The target is a DUF222 domain-containing protein from Mycobacteroides abscessus.

Target sequence: MSSIADSDAAEVLAGLCGAVDALSELDTSALTRHDRLTILRDVETLLRRIPTATHGIVNELVAGHVPGQFGGASLGDVLADTLRITRADARRRIRDAAELAPTVALTGTSIEPVLVATAAAQRAGTAGGDHIAVIRRFWDRVPRAVDAPRPG

Starting binder sequence: SRRRRFDRFRRLAAGALARARREREERRREGEEESDEDLLELAERAFRRFRRARRRAERRAGSDDDDEGDFRRRDVYRRVVDAFLVFVLVDR

Folding the sequences together gives this model.
Amino acid sequence: MSSIADSDAAEVLAGLCGAVDALSELDTSALTRHDRLTILRDVETLLRRIPTATHGIVNELVAGHVPGQFGGASLGDVLADTLRITRADARRRIRDAAELAPTVALTGTSIEPVLVATAAAQRAGTAGGDHIAVIRRFWDRVPRAVDAPRPG
Amino acid sequence: SRRRRFDRFRRLAAGALARARREREERRREGEEESDEDLLELAERAFRRFRRARRRAERRAGSDDDDEGDFRRRDVYRRVVDAFLVFVLVDR
Repeated sequence: MSSIADSDAAEVLAGLCGAVDALSELDTSALTRHDRLTILRDVETLLRRIPTATHGIVNELVAGHVPGQFGGASLGDVLADTLRITRADARRRIRDAAELAPTVALTGTSIEPVLVATAAAQRAGTAGGDHIAVIRRFWDRVPRAVDAPRPG
Repeated sequence: SRRRRFDRFRRLAAGALARARREREERRREGEEESDEDLLELAERAFRRFRRARRRAERRAGSDDDDEGDFRRRDVYRRVVDAFLVFVLVDR
């Protein structure tokens, strides 16, 4: 984090911290039941959108990972240690970033995510982690392009 | 033609989507809890129906000069199935 102290990233992170602090300090005791549910719904939508914002960072780390750089540790191991998450969760984040983020073609043109509809639903906050997990499990069991016989 | 095959895929997908939505709505009206495994089974059944219907339609249409279109079918196939999963699994 020290290398980001004077960057646009530091400003963004400070803003997020401020917003979370403000939400924690919000007095909801005088609000209606409907308003409290609205707050929970809108916060849930934002939580579902956040992974979209970090896929690019994960993909950049994948692209720059050199196997010997961390004593031979995989990027999954590095992420698990750094983020304090399970190795399985780290592998899922690497896979999700690969499938749900746009990429750049050799021509410089943006390439849509592998799973365009899933990525759009995540970006909109209509699909949460549980939805993505079921979709991921579906694709593990059923190949994306197997229904047509191969030519020749 | 490629246009007629593409339109056929869309019609088959629409049918499978409508059926999957009705099955999910019926379970909700009956008060059943939807586990992740239940949703996965629903999606897999609907997908198998779509694949079966597609294969039958291709047999009835007979072959034409569409071998070149396998790459396009694979891309369209992936996009249709992706949208299908979101529509069936993600509640509006």

All structures and effects on binding described here are computed rather than measured, and they may be mistaken.

The first trial changes binder Arg78 to Glu, Val81 to Ala and Leu85 to Ile, all in helix 3, and the combination is computed to be unfavorable. Arg78 hydrogen-bonds to the backbone of target Val114, whereas the glutamate loses that bond and lies against target Trp139. Ala81 still reaches the target's Phe138 and Trp139, with less side chain to offer, and Ile85 keeps target Ile135 and Phe138 but lets go of Trp139. A new salt bridge from binder Arg73 to target Asp147 is among several gains that do not compensate. Thinner cover of the aromatic pair and the lost hydrogen bond are both plausible causes, and the starting design remains the parent.

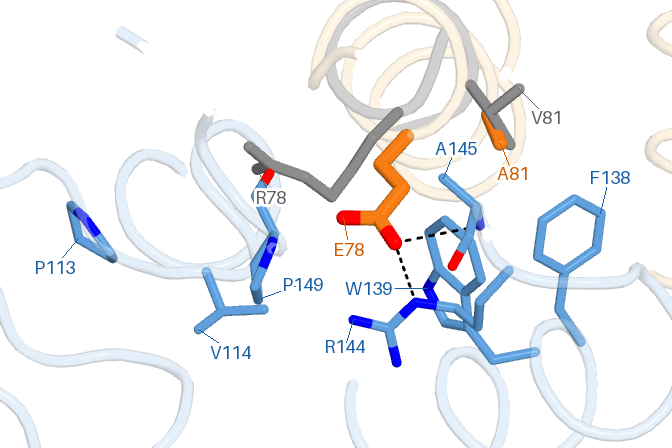
Arg78 to Glu and Val81 to Ala near target Val114, Phe138 and Trp139, with old side chains in gray, new ones in orange and target residues in blue. Here and below, any dashes link polar atoms that lie close in one sampled model; the text counts only contacts that most of the models share.

The second trial changes Arg54 to Ile in helix 2 and Val86 to Phe in helix 3. By the model, this design is far less likely to bind. In the parent, Arg54 only grazes target Ala148, while Val86 sits against target Ala117 and Thr118. The variant cannot be placed on the target with confidence, so there are no new contacts to interpret. A phenyl ring may be too large for the valine's space, although the substitution at 54 could also contribute. Neither is kept.

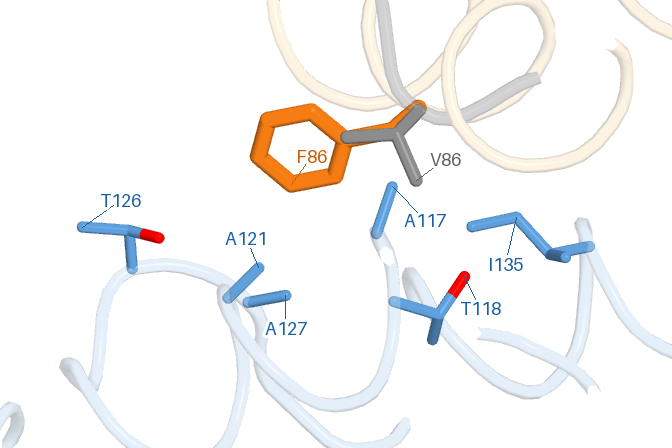
Val86 to Phe, with target Ala117, Thr118, Ala121 and Ile135 among the residues drawn.

In the third trial, Val90 to Thr, near the end of helix 3, is computed to be favorable. The valine rests on the target's Thr126, Ala127 and His131, and the threonine keeps Ala127 and His131 while leaving Thr126. Threonine has almost the same shape, with a hydroxyl in place of a methyl. No new hydrogen bond appears, so my best guess is that a small, partly polar residue suits this partly polar edge of the site. This design becomes the parent.

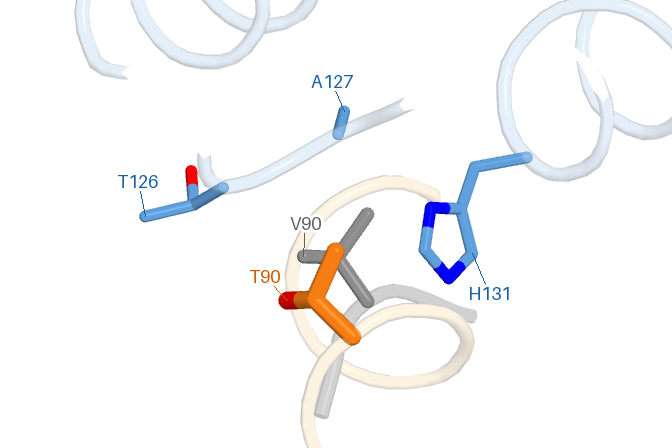
Val90 to Thr beside target Thr126, Ala127 and His131.

The fourth trial combines Phe9 to Leu in helix 1 with Phe71 to Arg and Val81 to Leu in helix 3, and the model makes the result more likely to bind. Positions 9 and 71 have no lasting contact with the target before or after. Leu81 meets the same target residues as the valine, Phe138 and Trp139, and its longer side chain may fill the space against their rings better. That would agree with the setback when alanine sat here, but neither trial isolates position 81. All three substitutions are carried forward.

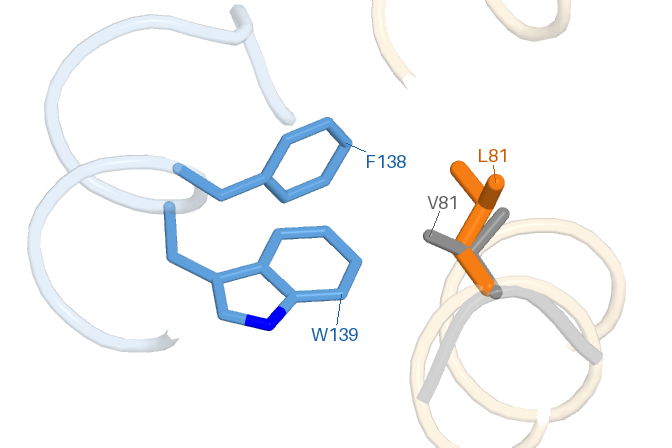
Val81 to Leu against target Phe138 and Trp139.

Leu89 to Asn, alone in the fifth trial, is computed to be strongly unfavorable. From helix 3, the leucine contacts the target's Val134 and Ile135. The asparagine keeps Val134 but exchanges Ile135 for His131, and binder Asp36 gains a salt bridge to target Arg137. An amide against aliphatic side chains gives up water without finding hydrogen-bond partners, which probably explains the cost. The polarity accepted at position 90 evidently does not extend to its neighbor, and the parent keeps Leu89.

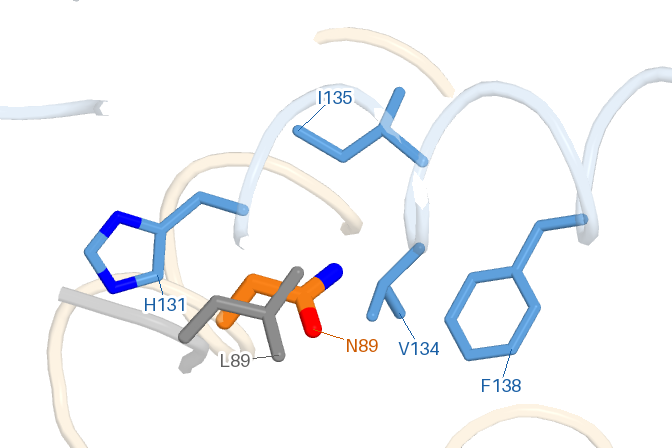
Leu89 to Asn among target His131, Val134, Ile135 and Phe138.

The sixth trial brings Glu37 to Asp and Ala43 to Leu in helix 2, with Arg73 to Leu in helix 3. The model finds this design much less likely to bind. Glu37 forms salt bridges with the target's Arg137 and Arg141, and aspartate, with the same charge but a methylene shorter, holds neither. Leu43 lies on target Phe138 as the alanine does, and position 73 stays clear of the target. Lost reach at 37 is the most visible explanation, though crowding at 43 cannot be excluded. The parent stands.

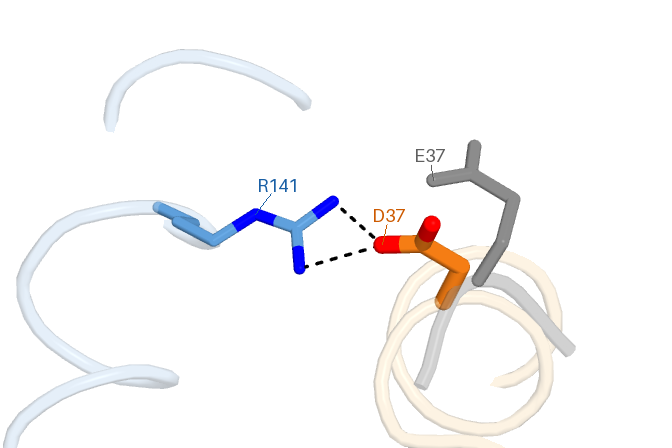
Glu37 to Asp near target Arg141, with the old binder laid onto the new pose.

In the seventh trial, Arg51 to Asn in helix 2 leaves the binder less likely to bind, by the model. Arg51 forms a salt bridge with target Asp147 in the starting design, but only brushes it in the current parent. The asparagine makes no steady contact. So small a change in contacts explains little, although a long, positive side chain near that carboxylate may help even without a fixed pairing. Arg51 is retained.

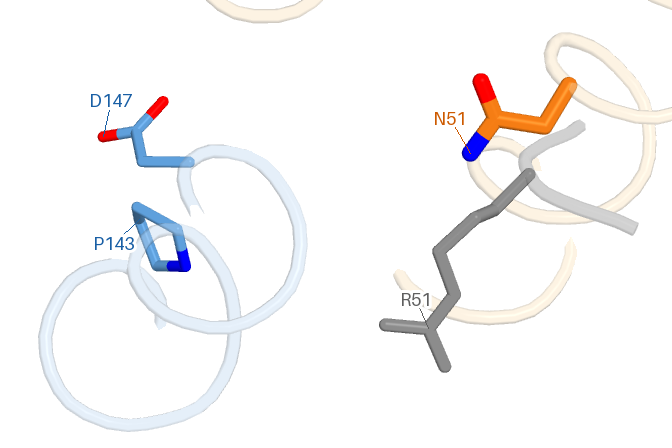
Arg51 to Asn near target Pro143 and Asp147.

The eighth trial changes Arg51 to Gln, together with Tyr77 to Arg and Arg79 to Pro in helix 3, and the set is computed to be very unfavorable. None of the new residues engages the target. The light touches of Arg51 on target Asp147 and Tyr77 on target Trp139 disappear, as does the salt bridge from Arg79 to target Glu112. Binder Leu40 also comes off target Val134. Glutamine, like asparagine, removes the charge at 51, and proline may distort the helix just ahead of its main contacts. The blame cannot be divided, and the parent is unchanged.

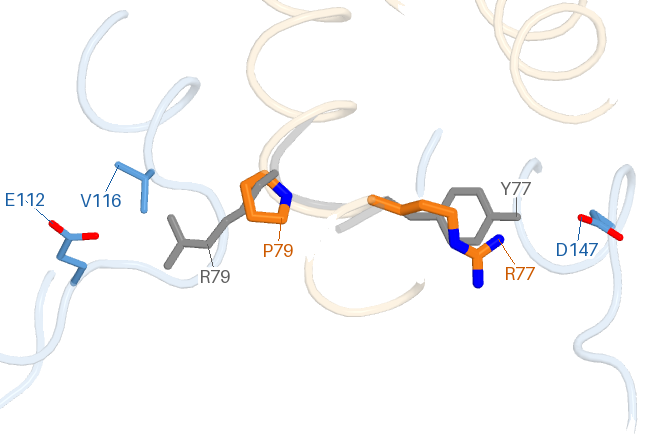
Tyr77 to Arg and Arg79 to Pro, shown with target Glu112, Val116 and Asp147.

With Phe47 to Tyr and Arg55 to Glu in helix 2, and Leu85 to Ala in helix 3, the ninth trial gives a design the model rates far less likely to bind. Tyr47 keeps target Val142, loses Pro143 and adds a hydrogen bond to Asp147. Arg55 has a salt bridge to that same aspartate, which the glutamate cannot make. Ala85 touches target Ile135 and Phe138 but, like the earlier isoleucine, misses Trp139. Binder Glu44 and Thr90 also lose some packing. The new hydrogen bond seems too little to offset the charge reversal and the smaller hydrophobic side chain, and nothing is kept.

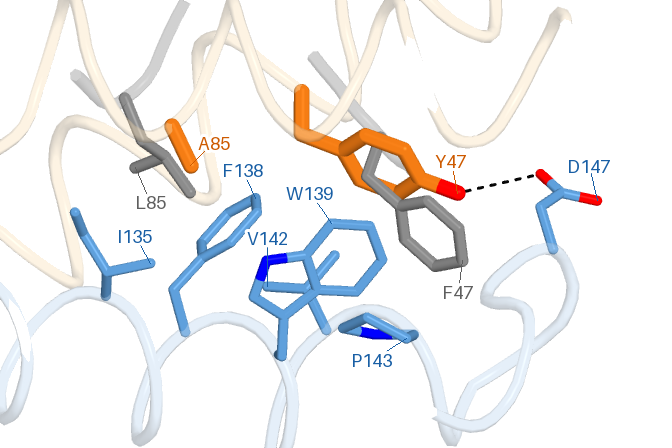
Phe47 to Tyr and Leu85 to Ala, with target Ile135, Phe138, Trp139, Val142, Pro143 and Asp147.

The tenth trial introduces Arg55 to Trp, Arg73 to Trp and Thr90 to His, which together are computed to be markedly unfavorable. Trp55 gives up the salt bridge to target Asp147 and leans on target Arg150, while Trp73 finds target Val146. His90 hydrogen-bonds to the side chain and backbone of target Thr126 but leaves Ala127 and His131. Meanwhile binder Leu40 loses target Val134, and both Glu44 and Leu81 lose target Phe138. The bulky residues may be winning peripheral contacts at the expense of central ones, so the parent stays.

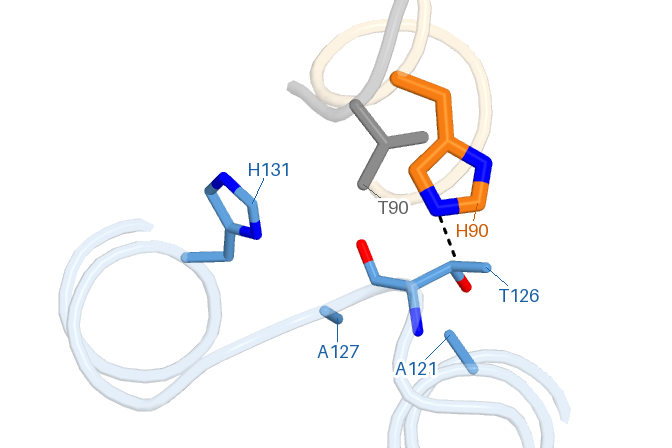
Thr90 to His near target Ala121, Thr126, Ala127 and His131.

The eleventh trial changes only Glu44 to Asp in helix 2, and by the model the binder becomes much less likely to bind. The glutamate does two jobs, packing against the target's Phe138 and Val142 and forming a salt bridge with Arg141. Aspartate just skims Phe138 and Arg141. Since the charge is unchanged, length is the likely issue: the extra methylene supplies nonpolar surface and carries the carboxylate out to the arginine. Glu44 remains.

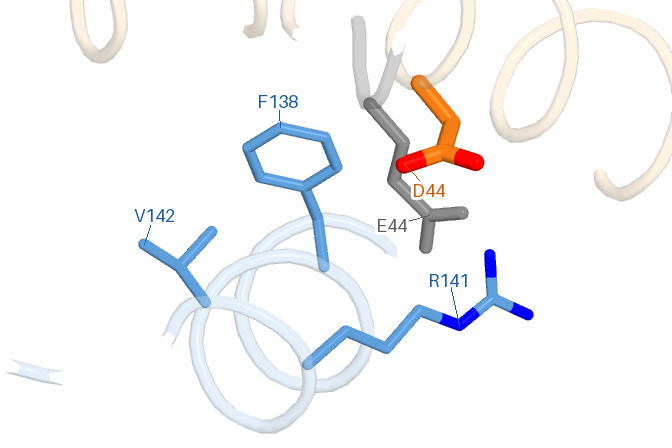
Glu44 to Asp beside target Phe138, Arg141 and Val142.

Val80 to Leu and Ala83 to Pro, both in helix 3, make up the twelfth trial and are computed to be favorable. Position 80 has no steady target contact with either residue. Ala83 hardly reaches target Ala117, whereas the proline ring settles against it. Binder Arg79 also trades its salt bridge with target Glu112 for packing on Val114. Proline usually strains a helix, but here its added contact, or a small shift of the backbone, may improve the fit. Leu80 could equally be acting within the binder, and both pass into the new parent.

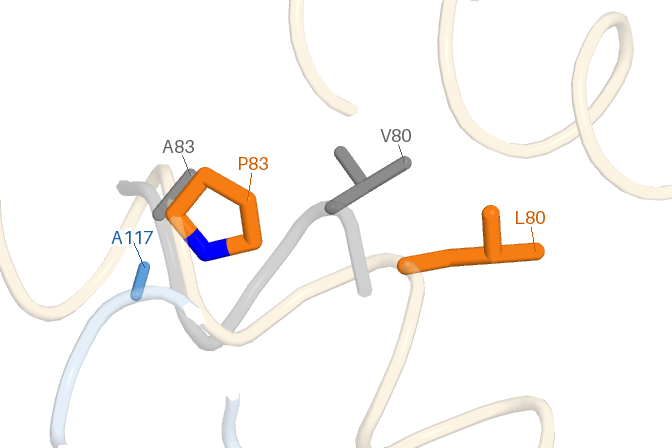
Ala83 to Pro and Val80 to Leu, shown with target Ala117.

In the thirteenth trial, Arg24 to Val in helix 1 and Asp66 to Ala in a loop make binding less likely, by the model. Neither position touches the target steadily before or after, so the contacts offer no explanation. Valine's weaker preference for helices might matter, but that is conjecture. Both substitutions are dropped.

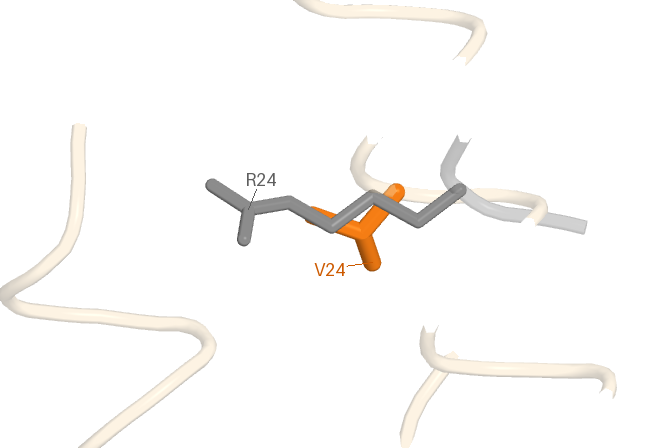
Arg24 to Val, with no target residue close enough to be drawn.

The fourteenth trial, Ala16 to Leu in helix 1, is computed to be highly unfavorable. Neither residue contacts the target, yet the interface shifts: binder Leu40 moves from target Arg141 to Arg137, Thr90 loses target Ala127, and Arg74 picks up target Pro143. The larger side chain may disturb the packing among the binder's own helices, and with it the surface they present. Ala16 stays.

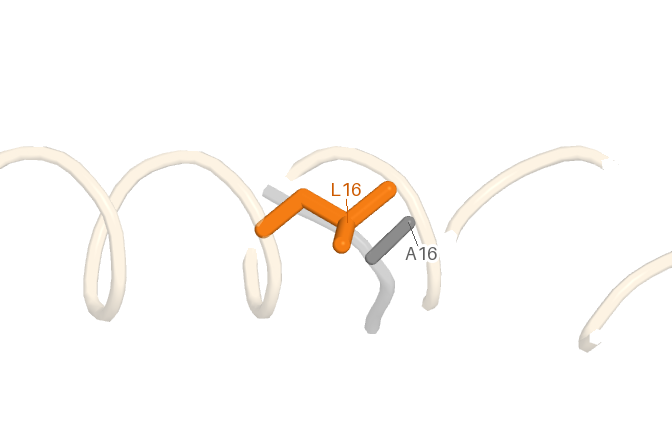
Ala16 to Leu, with no target residue near enough to show.

The fifteenth trial changes Glu25 to Arg in helix 1, and the model finds the design less likely to bind. This position also lies away from the target. Elsewhere, binder Leu40 exchanges target Val134 for Arg137, and binder Asp36 comes close to the like-charged target Asp130. The charge reversal may unsettle an already arginine-rich helix, though the contacts do not establish a cause. The parent keeps Glu25.

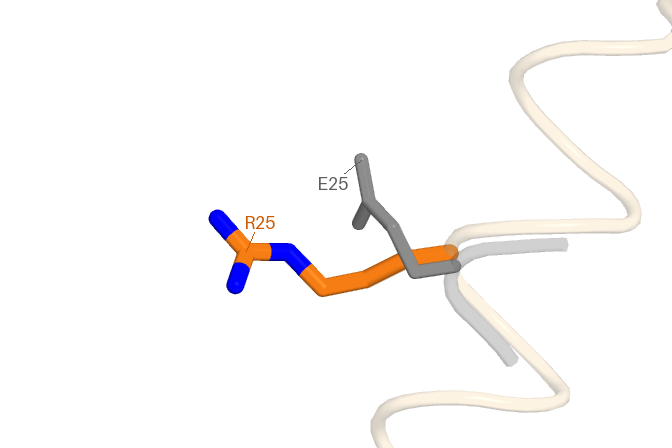
Glu25 to Arg, with the old binder laid onto the new pose and no target residue within drawing range.

The best design is therefore that of the twelfth trial, carrying Phe9 to Leu, Phe71 to Arg, Val80 to Leu, Val81 to Leu, Ala83 to Pro and Val90 to Thr. By the model, it is far more likely to bind than the starting design, and its interface is confidently predicted.

Final binder sequence: SRRRRFDRLRRLAAGALARARREREERRREGEEESDEDLLELAERAFRRFRRARRRAERRAGSDDDDEGDRRRRDVYRRLLDPFLVFVLTDR

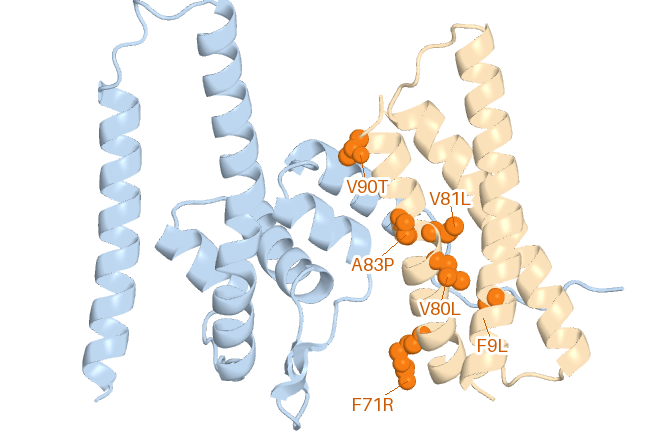
The whole final complex, with the target in pale blue, the binder in pale orange and the side chains that differ from the start as orange spheres.

On this target, the predictions favor a hydrophobic face built from binder helices 2 and 3. Leu40, Ala43, Leu81, Leu85 and Leu89 cover the target's Val134, Ile135, Phe138 and Trp139, with Phe47 on Val142. Compact residues at binder positions 83 and 86 lie by target Ala117, and threonine at 90 suits target Ala127 and His131. Binder Asp82, never varied, hydrogen-bonds to the target backbone from Val116 to Thr118 and to the Thr118 side chain, so it looks worth preserving.

Around that face, the predictions favor long, complementary charges: glutamates at binder positions 37 and 44 for target Arg137 and Arg141, arginines at 51, 54 and 55 toward target Asp147, and Arg78 for target Glu99. The clearest things to avoid are shortening Glu44, making position 89 polar and enlarging Ala16, which matters without touching the target. Less certainly, because they were tried in combination, the predictions also argue against aspartate at 37, smaller side chains at 81 and 85, and aromatic rings at 86 and 90.